The target is a Clp protease N-terminal domain-containing protein from Actinomycetes. Its site spans two helical stretches and nearby loops, where leucines, isoleucines and a tryptophan lie among basic side chains.

Target sequence: MVDEKMNRSLQAVLSRAIDEASARRSTTVEAEHLLLALATDEGLIAAKVLADAGLTHDAIEAALDQERAESLAAAGIGPVDESRLAATPRQVRPGWGPSVKEAILRGKKPVISDGRHRPSETELLIGILQANLGTVPRMLAIAGIDRGDLIERARQA

The starting design is a 66-residue helical minibinder: MTEEEFIKMAGEFYVEKHDGGDLKDAVDVLYLLFMGEPLPEEEKERIYRKVEREVERVRERLRARQ

Computed backbone of the complex, before any changes:
């Protein structure tokens, strides 16, 4: 019974992450899209952990938008006109990016040591937050979030 | 999760939630998450084939309900 509920919850998170990547016009589902998916489902403990830290879906999107702008500026690229980048008539479902696999692998480390094979949604959140490089740590820094503190709060939840 | 349970879940998930995406890529991620380890290289062709057949079964069931 507990395993079936967790399986459906993880499936829902993956489904929402696909939709989040599509909504942001990404060709891949990445760790930031999993994070948005976790933040959206108010029934998840992970969503409460994020919200208590000020990381609502809107706040995460704003931090991601700012992270993108800062990355482009550092490379000498000015703001992109979104209207000129409007999607073509053909829709392509995003594939799974490497940061998702990396987050799952990190979330599994405690699970494997306990003899379990699948992370909870909170353990998946911890796996996302443990990335040292990439979009998620940069957006957390922009949002003023202490990553280590957030990881510890997720462990205690 | 048994292999049989995984094949049924993966087929349903793909048709309902990710249809149009790369099936092998989807299977790799789902297997890593739900079976607890990366899909072993020597098992890939066998598992992909089973999921492909399950996807066809799910699609047939949905068409029959029209």

All structures and outcomes here are computed predictions, and real binding may differ.

At the start, the binder's first helix lays F13 against target Q11, L14, S15 and I18. Its second helix runs V29, L32 and L33 across a surface that includes target W96, K101 and I104.

The first trial, L32→F in the second helix, scores far below the starting design. Leucine rests against target K101, I104 and L105, whereas phenylalanine trades K101 for K108, and binder L33 loses target I104. The ring probably disturbs the fit of both residues.

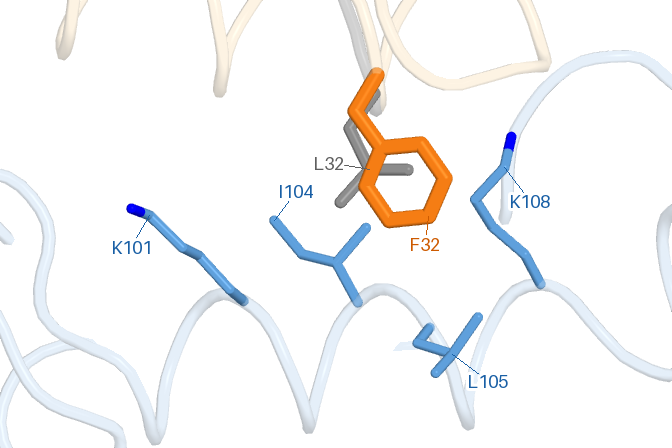
L32→F, with the old side chain gray, the new one orange, and target K101, I104, L105 and K108 blue. Here and below, any dashes link polar atoms that lie close in one sampled model; some don't hold up in repeat predictions, and the text doesn't count them.

H18→Q, in the loop after the first helix, scores above the start and is kept. Glutamine still touches target I18 and W96, though histidine's hydrogen bond to the target P94 backbone goes. Binder K17 gains a hydrogen bond to target S15 and a salt bridge to target D19, which may outweigh contacts lost by binder D25 and V29.

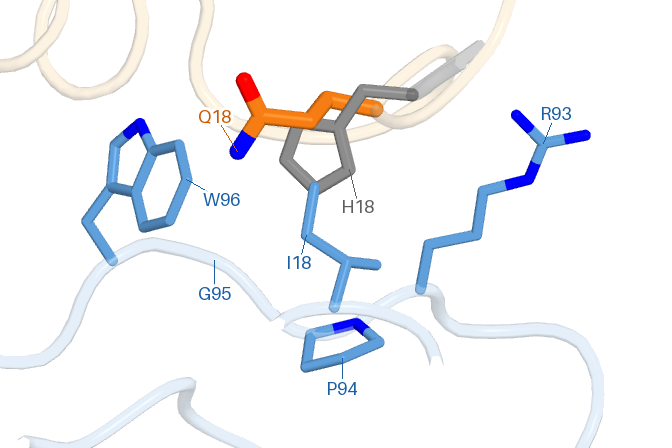
H18→Q beside target I18, P94 and W96.

With D28→P, the binder scores far below the best design so far. Neither residue contacts the target steadily, so the likely cause is internal: proline lacks a backbone NH and would strain the second helix.

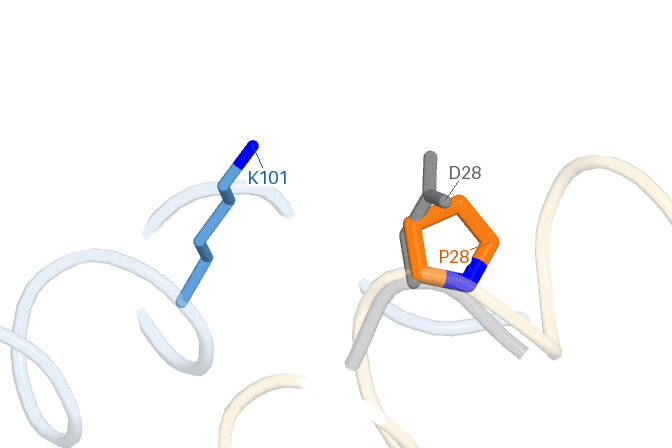
D28→P near target K101.

E43→K, in the third helix, scores about level. Neither side chain engages the target, which may be why reversing the charge matters so little.

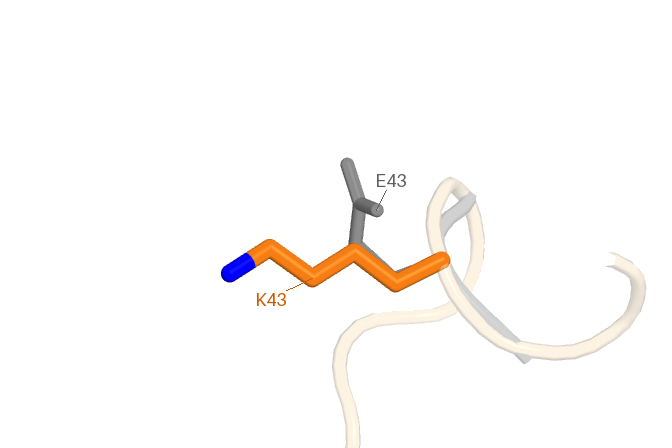
E43→K, with no target residue close enough to show.

Next comes F13→V, which scores far below the best design so far. The ring spans target Q11, L14, S15 and I18, while valine reaches only Q11. It seems too short to cover this face of the target helix.

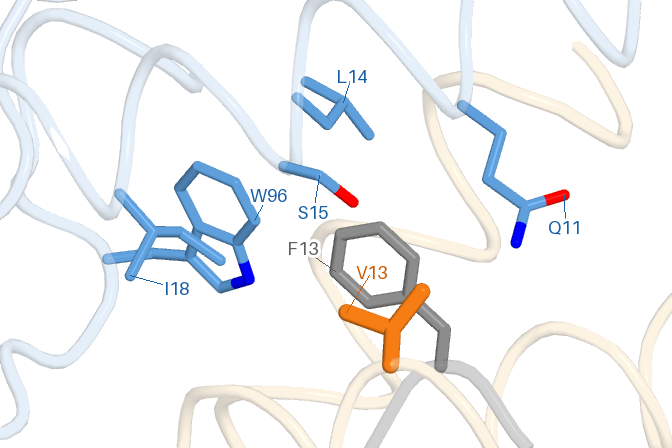
F13→V facing target Q11, L14, S15 and I18.

Together, K17→F, Y31→W and L33→V score about the same as the best design so far and are dropped. F17 still lies against target S15 but cannot make lysine's hydrogen bond or salt bridge. Binder position 31 stays off the interface, and V33 retains leucine's contacts with target L14, I104 and P119.

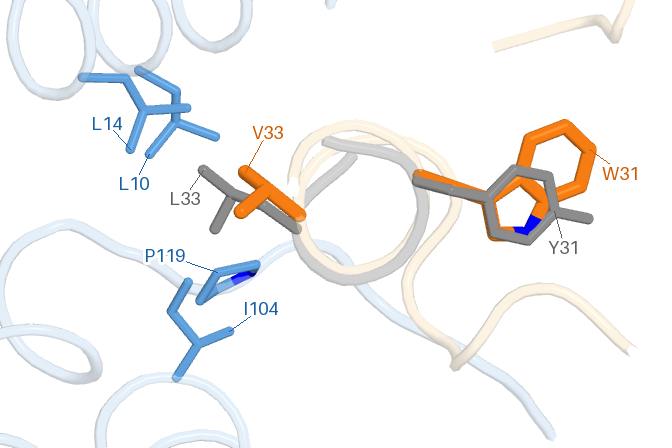
L33→V and Y31→W, with target L14, I104 and P119.

V29→A scores far below the best design so far. The contacts do not explain this, since alanine keeps target W96 and adds K101. Perhaps the smaller side chain leaves space unfilled beneath the second helix.

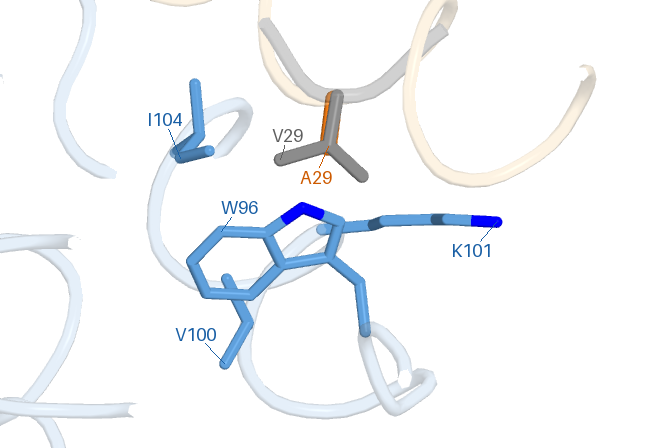
V29→A among target W96, V100, K101 and I104.

The combination of G21→I, K24→R and A26→T scores above the best design so far, and all three swaps carry forward. Where the loop glycine had no lasting contact, isoleucine meets target I18, R93 and P94. Threonine hydrogen-bonds to target W96, which alanine only grazed, while position 24 remains out of contact. The binder also shifts, and its D28 forms a salt bridge with target K101. No single swap can take the credit.

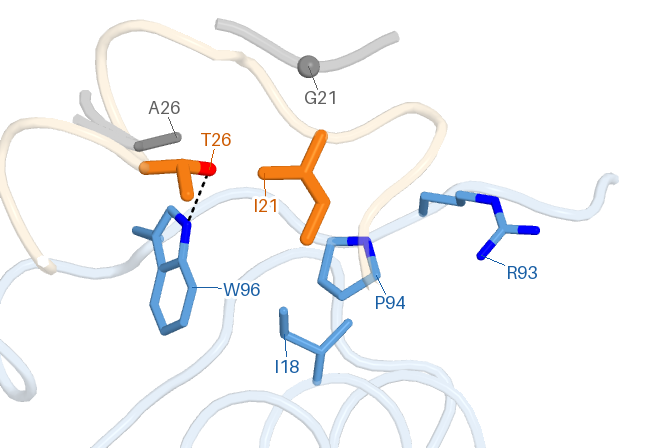
G21→I and A26→T with target I18, R93, P94 and W96.

On this new background, I21→Q scores about level and is not kept. Glutamine leaves target I18 but adds G95 and a hydrogen bond to the R93 backbone, so polar contact apparently can replace some hydrophobic packing here.

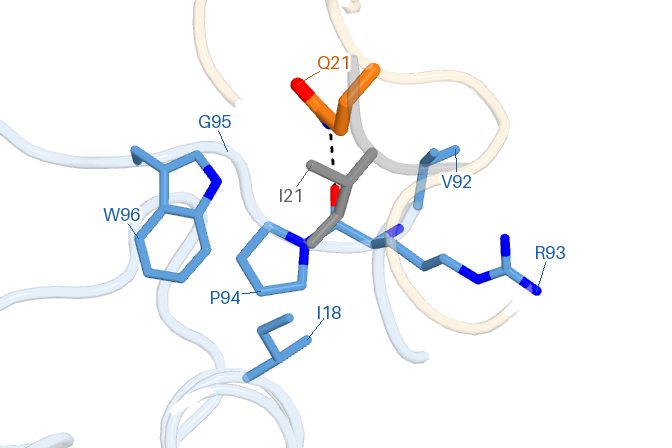
I21→Q near target I18, R93, P94 and G95.

A trial joining F13→L, G20→Q and G36→N scores far below the best design so far. L13 touches target S15 in place of Q11 and L14. In the binder's loops, Q20 reaches target I18 and N36 hydrogen-bonds to target K108 and H117, but binder D28 loses its salt bridge. Removing the ring is a plausible cause, given F13→V, though either glycine may matter too.

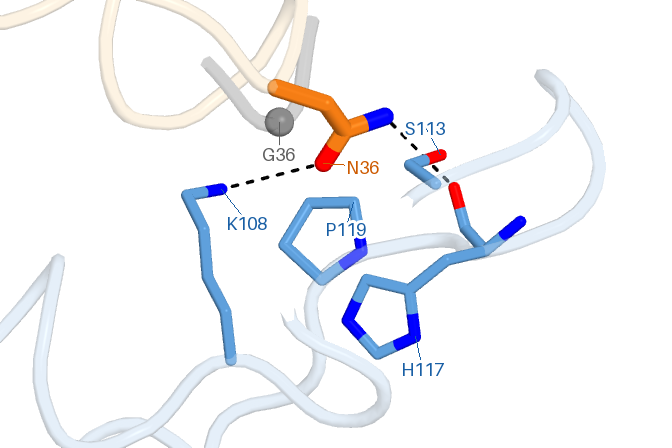
G36→N beside target K108 and H117.

L33→V, now on its own, scores below the best design so far. Leucine touches target L14 and I104, and its backbone hydrogen-bonds to target H117; valine keeps only I104. The earlier, neutral trial with this valine had accompanying swaps and preceded the binder's shift, either of which could explain the difference.

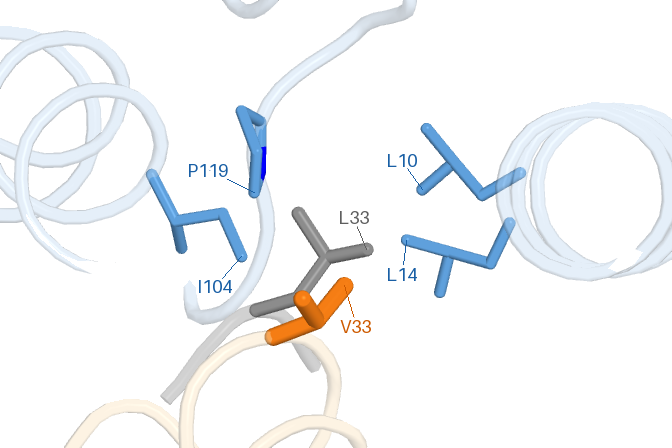
L33→V with target L10, L14, I104 and P119.

At the same position, L33→Y also scores below leucine. Tyrosine extends to target L10 and L124, but the binder moves, losing the hydrogen bonds to target H117 and from its T26 to target W96. Making room for the ring appears to cost more than it adds.

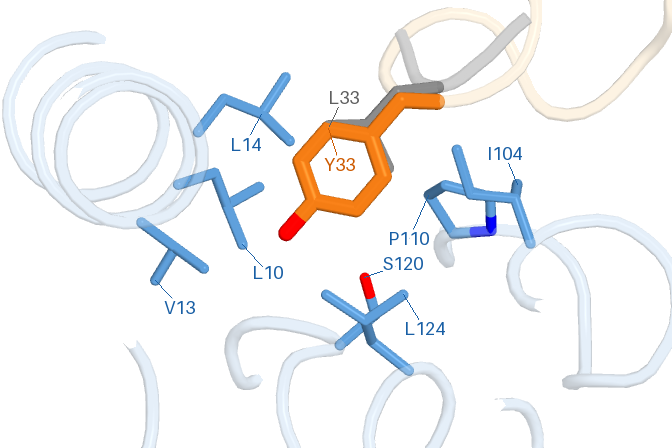
L33→Y among target L10, L14, I104 and L124.

L33→I likewise scores below the best design so far. Isoleucine keeps target L14 and I104 and adds L10 and P119, yet the H117 bond is again missing. Leucine's particular shape may be what positions the backbone in this arrangement.

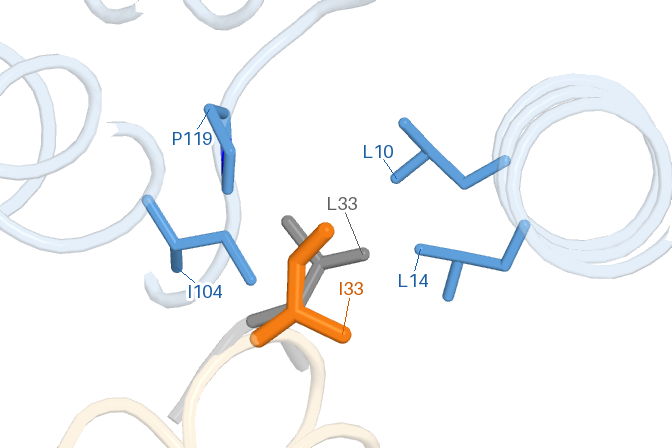
L33→I facing target L10, L14, I104 and P119.

Back in the binder's first loop, D19→E scores about level and is set aside. Both acids merely brush target R93, so the extra length seems to offer little.

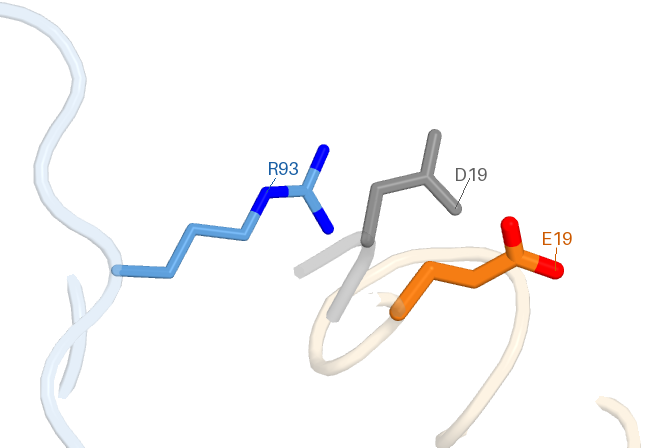
Binder D19→E near target R93.

Made together, I21→D, T26→L and V29→F score below the best design so far. D21 forms a salt bridge with target R93 but gives up I18 and P94, and L26 touches target W96 without threonine's hydrogen bond. F29 adds target L14 and I104, while binder D28 and L32 lose target K101 and binder L33 loses target H117. The added bulk may displace the second helix, though the swaps cannot be separated.

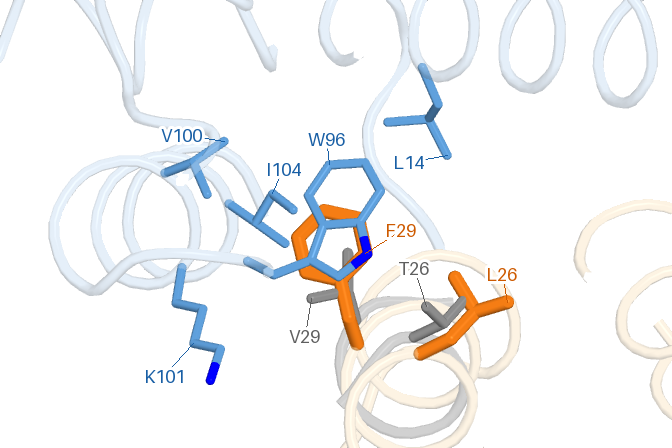
V29→F and T26→L with target L14, W96, K101 and I104.

The set I21→L, V29→E and G36→Q scores far below the best design so far. L21 moves from target R93 and P94 toward W96, and Q36 adds target H117, R118 and P119. E29 keeps target W96 but loses K101 despite their opposite charges, the binder shifts, and its D28 salt bridge breaks. A carboxylate may be costly on this largely nonpolar patch.

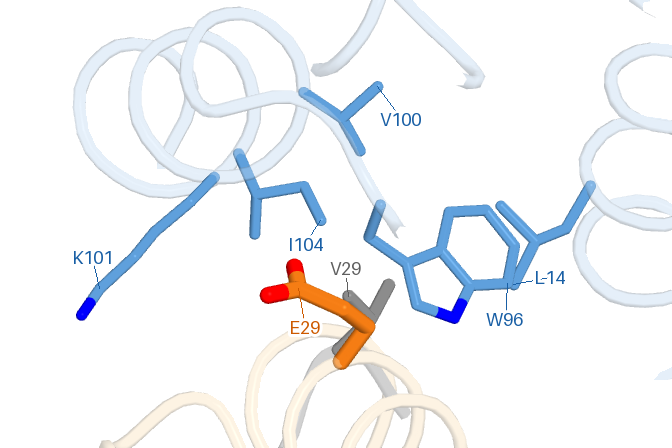
V29→E among target W96, V100, K101 and I104.

With L32→Y, the design scores below the best so far. Tyrosine holds target I104 and L105, but neither it nor binder D28 retains target K101. Both rings tried here lose that lysine, suggesting that leucine fits better against its aliphatic stem.

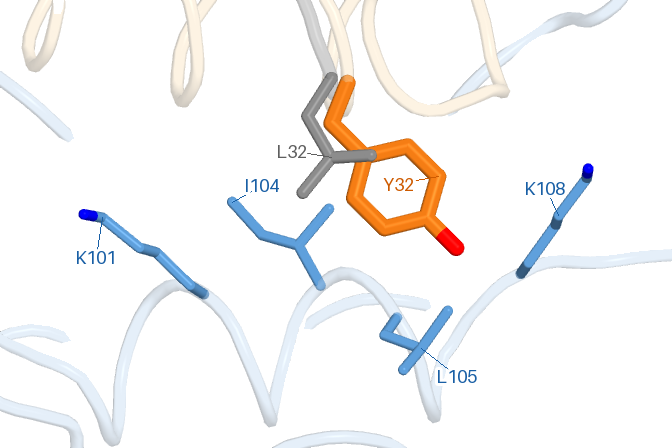
L32→Y beside target K101, I104 and L105.

I21→L alone scores about level, so isoleucine stays. Leucine keeps target I18 and exchanges R93 and P94 for W96. This tolerance points to V29→E, G36→Q or their combination as the source of the earlier large drop.

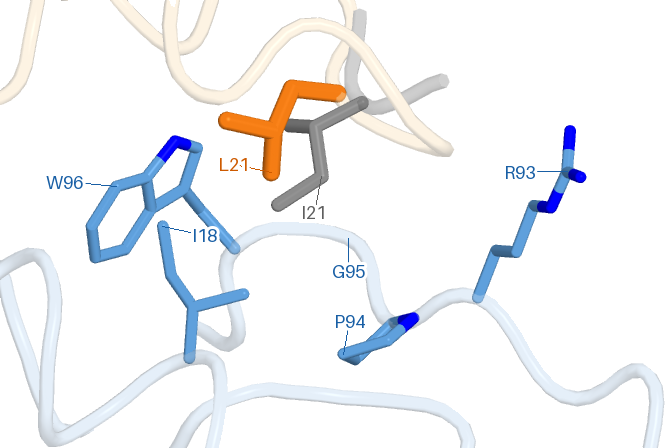
I21→L near target I18, R93, P94 and W96.

D25→N, early in the second helix, scores above the best design so far and is kept. Aspartate only skims target W96, whereas asparagine hydrogen-bonds to the W96 backbone and to target K101. An amide can donate as well as accept hydrogen bonds, which probably suits these partners. Binder F13 also gains target I18 and W96 while leaving Q11.

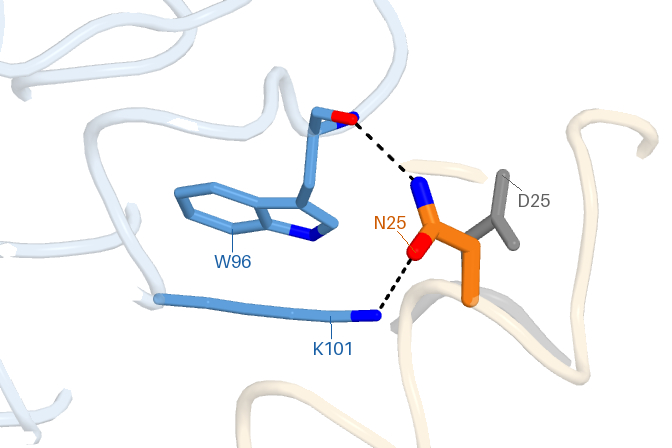
D25→N beside target W96 and K101.

The overall best design carries H18→Q, G21→I, K24→R, D25→N and A26→T. It scores far above the start, and its interface is predicted with confidence.

Final sequence: MTEEEFIKMAGEFYVEKQDGIDLRNTVDVLYLLFMGEPLPEEEKERIYRKVEREVERVRERLRARQ

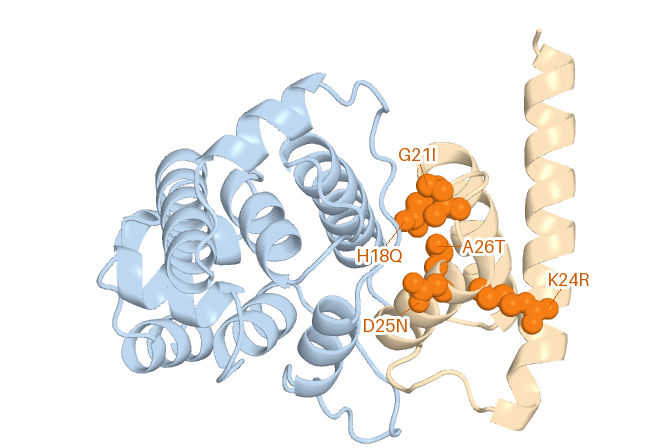
The final complex, with the target pale blue, the binder pale orange and side chains changed from the start as orange spheres.

Against this target, the predictions favor a closely fitted hydrophobic core. Binder position 13 wants a large ring against the target helix around L14, and position 29 a compact valine against target W96 and K101. Leucine is preferred both at 32, over target K101, I104 and L105, and at 33, against target L14 and I104.

Around that core, the predictions favor neutral amides at binder positions 18 and 25, hydrogen-bonding to the target loop at P94 and W96. The best design also pairs binder K17 with target D19 and binder D28 with target K101, although neither bridge is shown to be essential. Binder position 21 accepts isoleucine, leucine or glutamine. The changes to avoid are smaller side chains at 13 or 29, aromatic rings at 32 or 33, beta-branching at 33 in the final arrangement, proline within the second helix and, less certainly, bulk or charge at 29.